The starting design is a 91-residue minibinder that lays two helices against a bacterial methylated-DNA--[protein]-cysteine S-methyltransferase, a DNA repair enzyme. All structures and binding outcomes here are computed, not measured.

Target sequence: MKNLFNYRTVLGNIRIVEEDGKITNLLFYNEPYPKEYEIKETEILKQANIQLQEYFKKERKTFDLPINIKGTPFQQKVWDILKSIPYGETRNYKEIANQMESKTKIYKSIGSSCNQNPIPILIPCHRVIGVDGDLKGYKGGIEMKRFLLHLESN

Starting binder: SKKEQIKELYKELDEHMEVHEEIDSPLQKRKEEFEKELKEAEESEDDSEEKQKEIKRLKKKIKIIDDIQKGLNAIMSEIAKEYRKKIMELD

Here is the predicted structure of the unmutated complex.
């Protein structure tokens, strides 16, 4: 059963989704979600919100939450690499492509995988930038990405 | 100090979030009550014209609350954005 709950944060309202005790999605306020999800604040969702609020207030740098990453093998490999980017650091697409042992032709596919990240913040796609330093895009918008990078650059 | 000013901004934002919760919580509870009634009406073996009018009314009430909540969410998003700007200007 999928459970969803809305939380108010410095990023605005977000919705967090879990299934079988594992977080599957974090949605910004204007993102669609299936209406058949049950609106229920489960213990895992409570813990996710606590840790996110601590992160926003600079009281937490890493998350201790069960997640379930759903995507293609390529997407999952990208998202796994993103999870390894430390708080306060960034990587460009070239560095990620090298870690995937692939050629520069996959930059668009890496960018698409970042854009399709189902659990932003917990999977830190905001820490990925273009090879020229350009922020490119972010699921929540460029201003939000800039804020998250600023938050981590203490 | 900048740290104290940022803490005050988060405190102000917390106050906005508390009031939004106080407004939204009863709307959400009422929407859930209508959704339960709608499910019961849709699962009923009664397919009379009266029952269909009840279903239509319940769907309309749920949509009205949903639209109000979407408006509140949009307002909260703009408020949060303003506070993000203020926090970044101090830092």

The binder's first helix runs past target F56 and K57 to target R8. Its second reaches from target N13 and Y29 to the helix bearing E143, F147 and H150. Between them lies target V10, on a loop that both helices touch. Each step mutates the best design so far, the baseline.

We begin with Y10N+A74G. Binder Y10 packs against target V10, F56 and K57 and hydrogen-bonds to the F56 backbone, while A74 grazes target Y29. The predicted verdict is a severely impaired binder. The pose changes, N10 holds no stable contact, and G74 only brushes target E143. Losing the aromatic ring is a plausible cause, though glycine may also weaken the second helix.

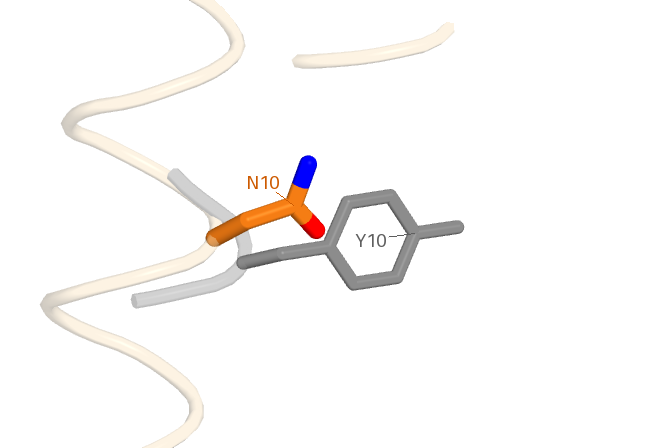
Y10N, with the old binder laid onto the new pose and no target residue near enough to draw; close-ups show old side chains in gray, new ones in orange and target residues in blue. Here and below, any dashes link polar atoms that lie close in one sampled model; the text goes by what most predictions agree on, which may be fewer bonds.

Next comes E32A+M76I. Binder E32 hardly reaches target I39, and M76 rests on target R8 and N13. Against the target, this variant is predicted to perform far worse than the baseline. The binder sits differently, with neither new residue steadily engaged. Isoleucine's branched shape may fit poorly here, but E32A could also contribute.

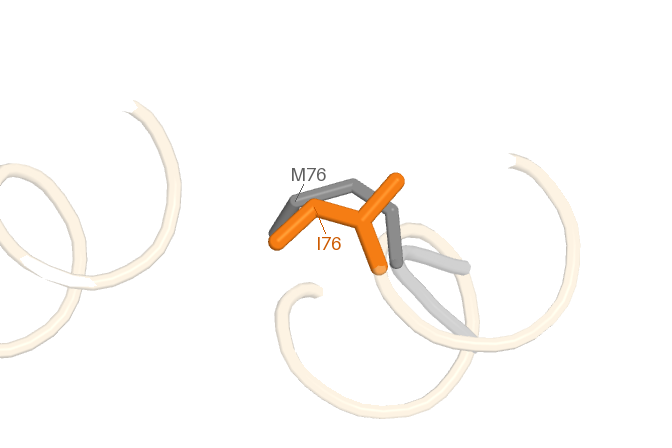
M76I, with the old binder laid onto the new pose and no target residue within drawing range.

Y10W+S77A changes the tyrosine on target V10, F56 and K57, along with a serine lying against target Y29. Predicted binding improves, and this becomes the baseline. W10 keeps the same packing partners without the backbone hydrogen bond, and A77 still meets Y29. Binder E21 loses its salt bridge to target R8, and I87 its contact with target F147. The larger ring may cover the nonpolar patch better, and alanine favors a helix, but their contributions cannot be separated.

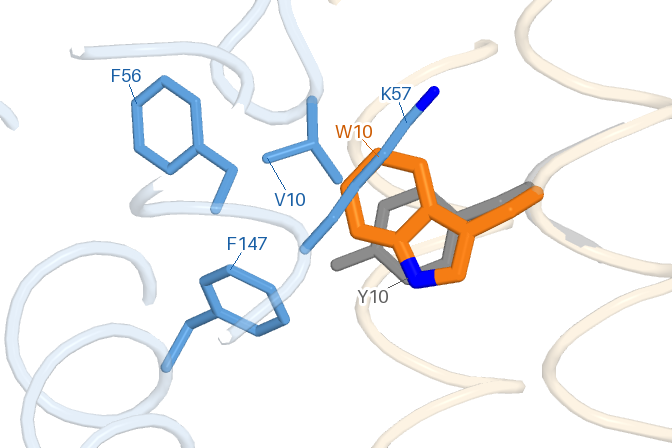
Y10W beside target V10, F56, K57 and F147.

In R84Q+D91M, two charges are removed. Binder R84 hydrogen-bonds to the target V10 backbone, packs against V10, L11 and F147, and forms a salt bridge with E143. D91 pairs with target K58 and touches H150. The prediction is a much poorer binder, with no reliable placement on the target. Neither replacement can form a salt bridge, which may leave this end unanchored.

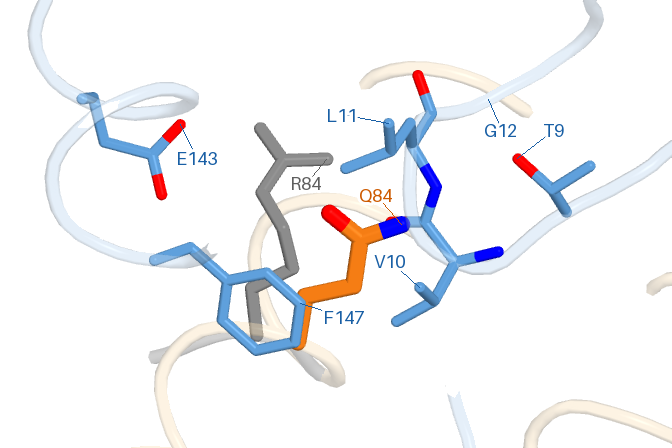
R84Q laid onto the earlier pose, with target V10, L11, E143 and F147.

E21D+R84F shortens a glutamate resting on target R8 and replaces the arginine spanning target V10 and E143. This variant is expected to fall far below the baseline. Its position on the target is uncertain. Phenylalanine offers nonpolar surface but can make neither of arginine's polar interactions, a likely handicap.

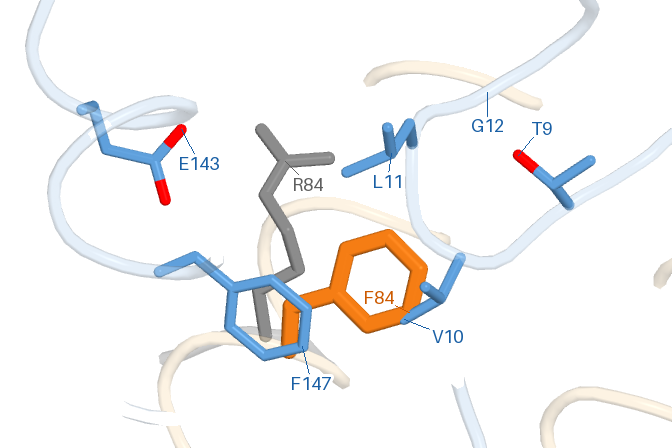
R84F laid onto the earlier pose, among target V10, L11, E143 and F147.

M17W+M76R replaces the binder methionines that touch target R8 and T9, and R8 and N13, respectively. Modelled binding is essentially unchanged, so the baseline stays. W17 keeps its predecessor's partners, while R76 packs on R8 despite their like charges. Binder E21 regains its salt bridge and A80 reaches target L11, but K81 leaves target E143. Gains and losses may simply cancel.

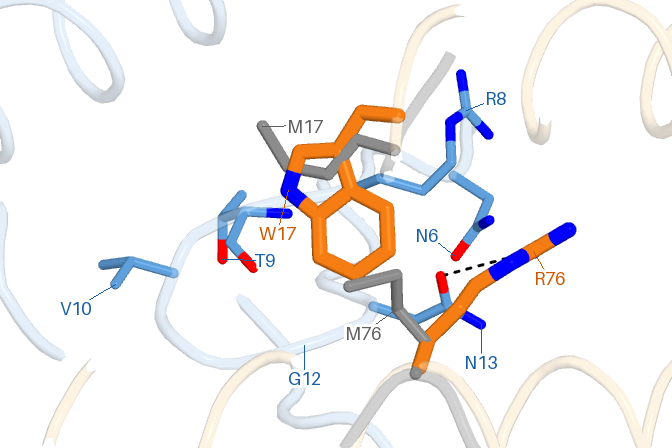
M76R and M17W around target R8, T9, V10 and N13.

With L13R+D24E, the mutated residues are a leucine against target V10 and an aspartate paired with target R8. The computed verdict is an impaired binder. The pose shifts, and neither new side chain finds a lasting partner. A charge probably suits the valine's surroundings poorly, although the longer acid could also disturb the pairing with R8.

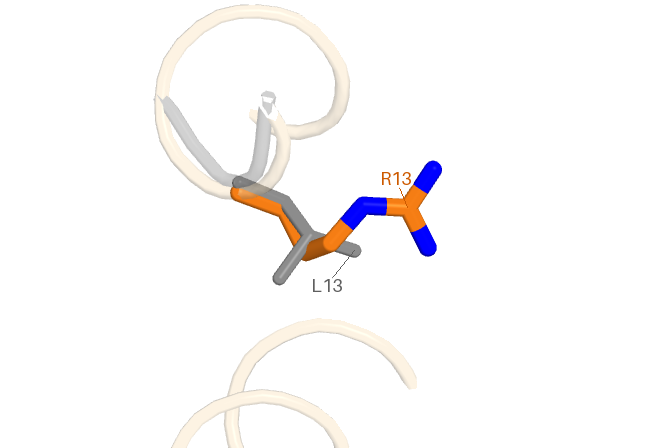
L13R, with the old binder laid onto the new pose and no target residue close enough to show.

W10K+R84Q alters both the ring on target V10, F56 and K57 and the arginine on the other helix that also holds V10. Predicted performance is far below the baseline. The binder moves, leaving both replacements without stable contacts. Its grip on V10 is presumably weakened from both sides, and lysine might be repelled by K57.

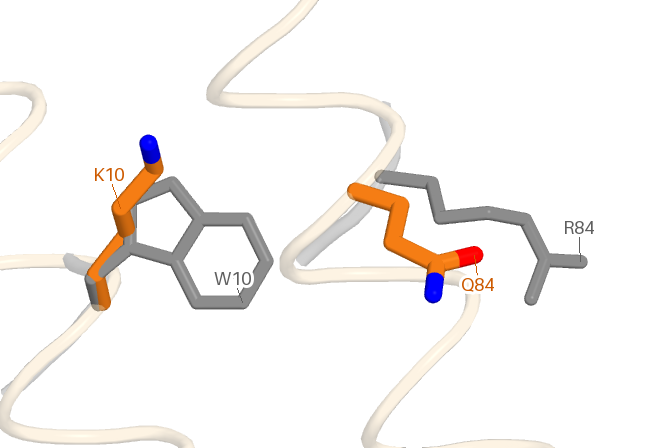
R84Q and W10K, with the old binder laid onto the new pose and no target residue in range.

We then try M76S+A77I, where the methionine touches target R8 and N13 and the alanine touches target Y29. Binding is predicted to stay about level, and the baseline is kept. S76 hydrogen-bonds to R8 and I77 packs on Y29, while several first-helix contacts around R8 rearrange. Since serine and arginine are both tolerated at 76, lost methionine packing alone seems unlikely to explain the earlier E32A+M76I result.

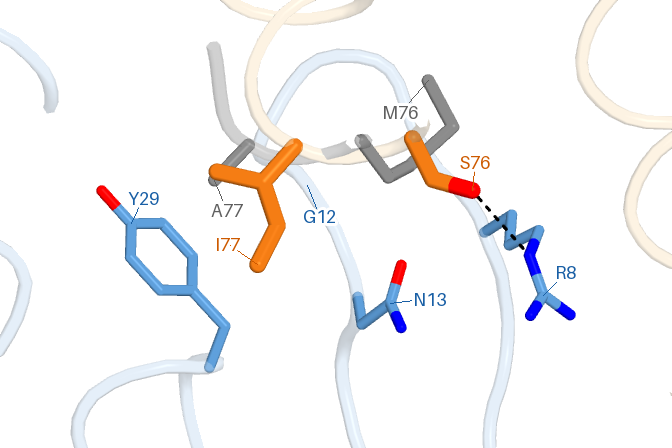
M76S and A77I with target R8, G12, N13 and Y29.

A77R+R84K enlarges the alanine against target Y29 and swaps the arginine at target V10 and E143 for lysine. The modelled result is a badly impaired binder. It adopts another pose, with neither residue in steady contact. Lysine keeps the charge but lacks arginine's flat, multiply hydrogen-bonding tip, which may matter, as may the added bulk and charge at 77.

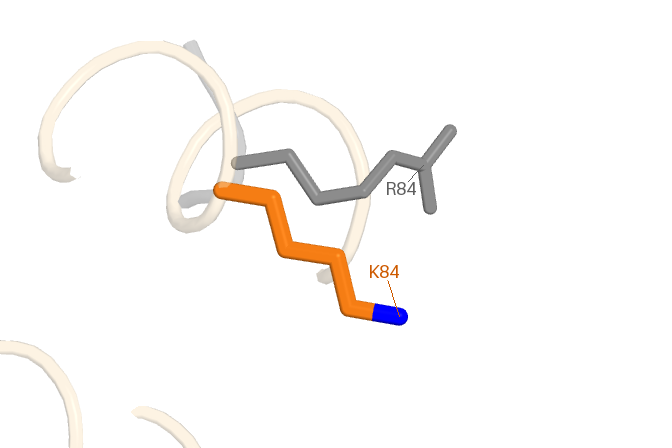
R84K, with the old binder laid onto the new pose and no target residue near enough to draw.

E21A+R84K combines that same lysine substitution with trimming the glutamate that lies on target R8. The variant is predicted to do much worse than the baseline. A21 still touches R8, but in the altered pose K84 hydrogen-bonds to the backbone of target K35 and Y37, away from the arginine's site.

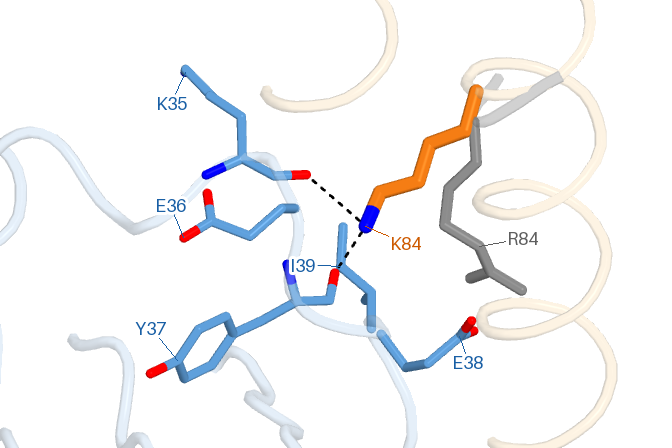
R84K, with the old binder laid onto the new pose, beside target K35, E36, Y37, E38 and I39.

In H20Q+R84K, the lysine substitution accompanies a change to a histidine that only skims target R8. Predicted binding drops sharply, and no dependable pose emerges. Because H20 contributes so little contact and the result recurs with different partner mutations, charge alone appears insufficient at 84.

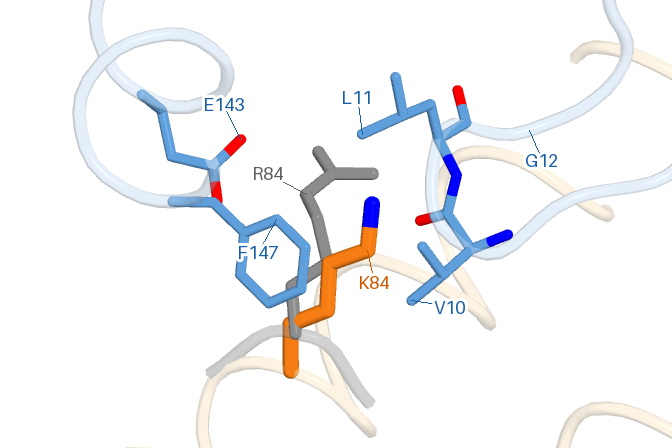
R84K laid onto the earlier pose, with target V10, L11, G12, E143 and F147.

H20N+N73D changes that same histidine near target R8 and an asparagine that packs on and hydrogen-bonds to target N13. The predicted verdict is an improved binder, which becomes the baseline. N20 packs against R8 and hydrogen-bonds to it. D73 hydrogen-bonds to target N6 and N13, forms a salt bridge with R15 and touches Y29. Binder D24 also gains packing on R8, and Q28 on target I39. Small hydrogen-bond acceptors seem to suit these arginine-bearing strands, though neither mutation is tested alone.

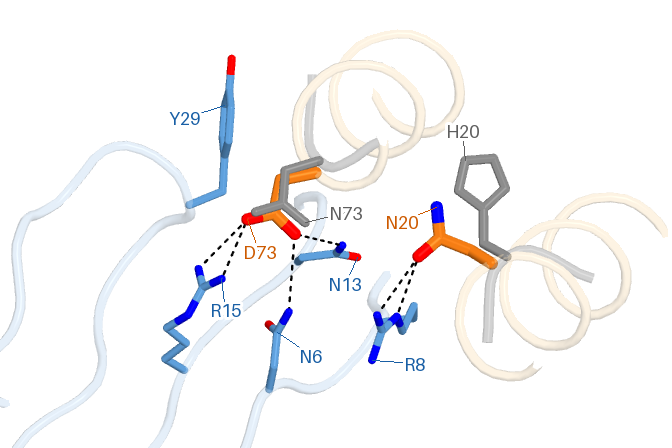
N73D and H20N with target N6, R8, N13, R15 and Y29.

N20D+Q28E turns two amides into acids, one hydrogen-bonded to target R8 and the other resting on target I39. The variant is predicted to perform on par with the baseline and is not carried forward. D20 forms a salt bridge with R8 and a hydrogen bond to target N13, and E28 stays on I39. Binder D24 and M76 lose packing on R8, and D73 its bond to target N6, perhaps offsetting the gain.

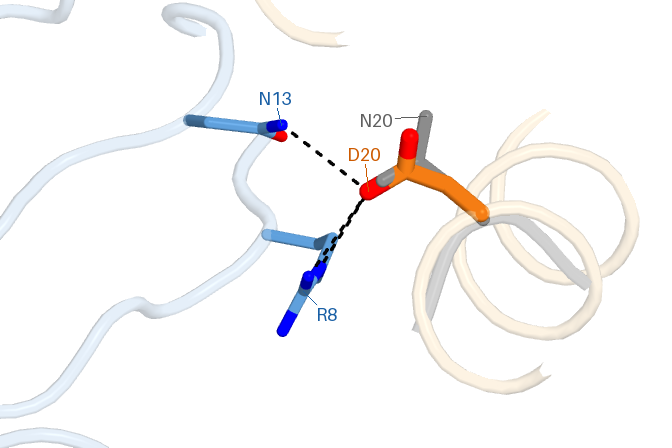
N20D beside target R8 and N13.

E21Q+R84F neutralizes the glutamate against target R8 and puts a ring in place of the arginine linking target V10 and E143. Computed binding is greatly impaired, with no well-supported pose. Every replacement at 84 has fared this way, which implicates the arginine, although each comes with a second mutation.

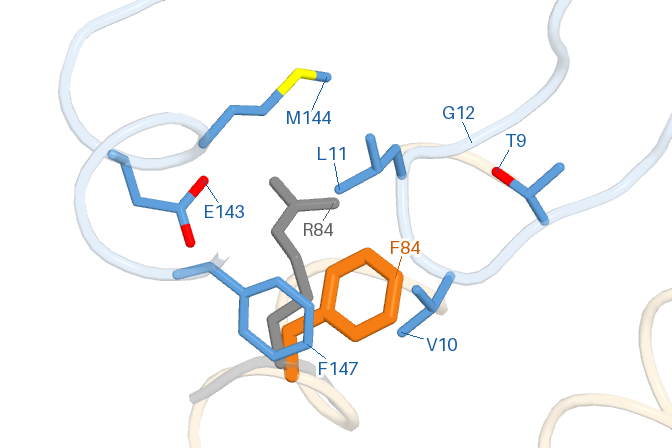
R84F laid onto the earlier pose, with target V10, L11, E143, M144 and F147.

The best design overall is Y10W+H20N+N73D+S77A, predicted to bind far better than the start, with a confidently modelled interface.

Final binder: SKKEQIKELWKELDEHMEVNEEIDSPLQKRKEEFEKELKEAEESEDDSEEKQKEIKRLKKKIKIIDDIQKGLDAIMAEIAKEYRKKIMELD

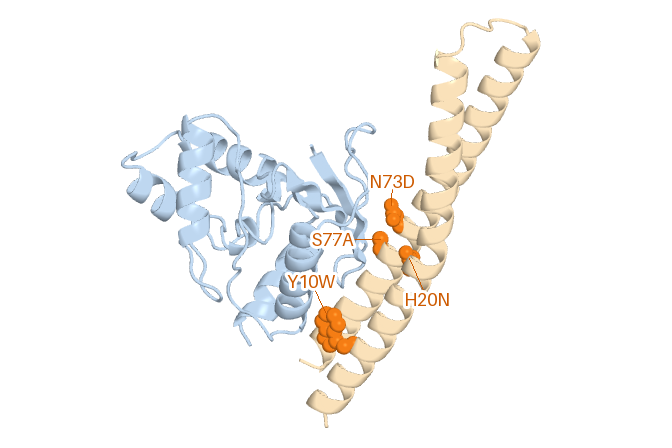
The final complex, with the target pale blue, the binder pale orange and side chains that differ from the start as orange spheres.

The predictions favor a binder that holds the target's V10 loop from both sides. Most clearly, they favor arginine at binder position 84, combining a backbone hydrogen bond, nonpolar packing and a salt bridge to target E143. They also favor a large aromatic at 10 against target V10, F56 and K57, with leucine at 13 beside it. On the target's strands, they favor asparagine or aspartate at binder 20 and aspartate at 24 facing R8, and aspartate at 73 facing N6, N13 and R15. Binder M88 on target F147 and the salt bridges from D14 and D91 to target K57 and K58 complete the modelled interface, though their individual worth is unknown.

Binder positions 17, 76 and 77 allow some variety, and extra acids at 20 and 28 bring no predicted gain. The changes to avoid, all judged from paired mutations, are lysine, glutamine or phenylalanine at 84, asparagine or lysine at 10, and possibly arginine at 13 or isoleucine at 76.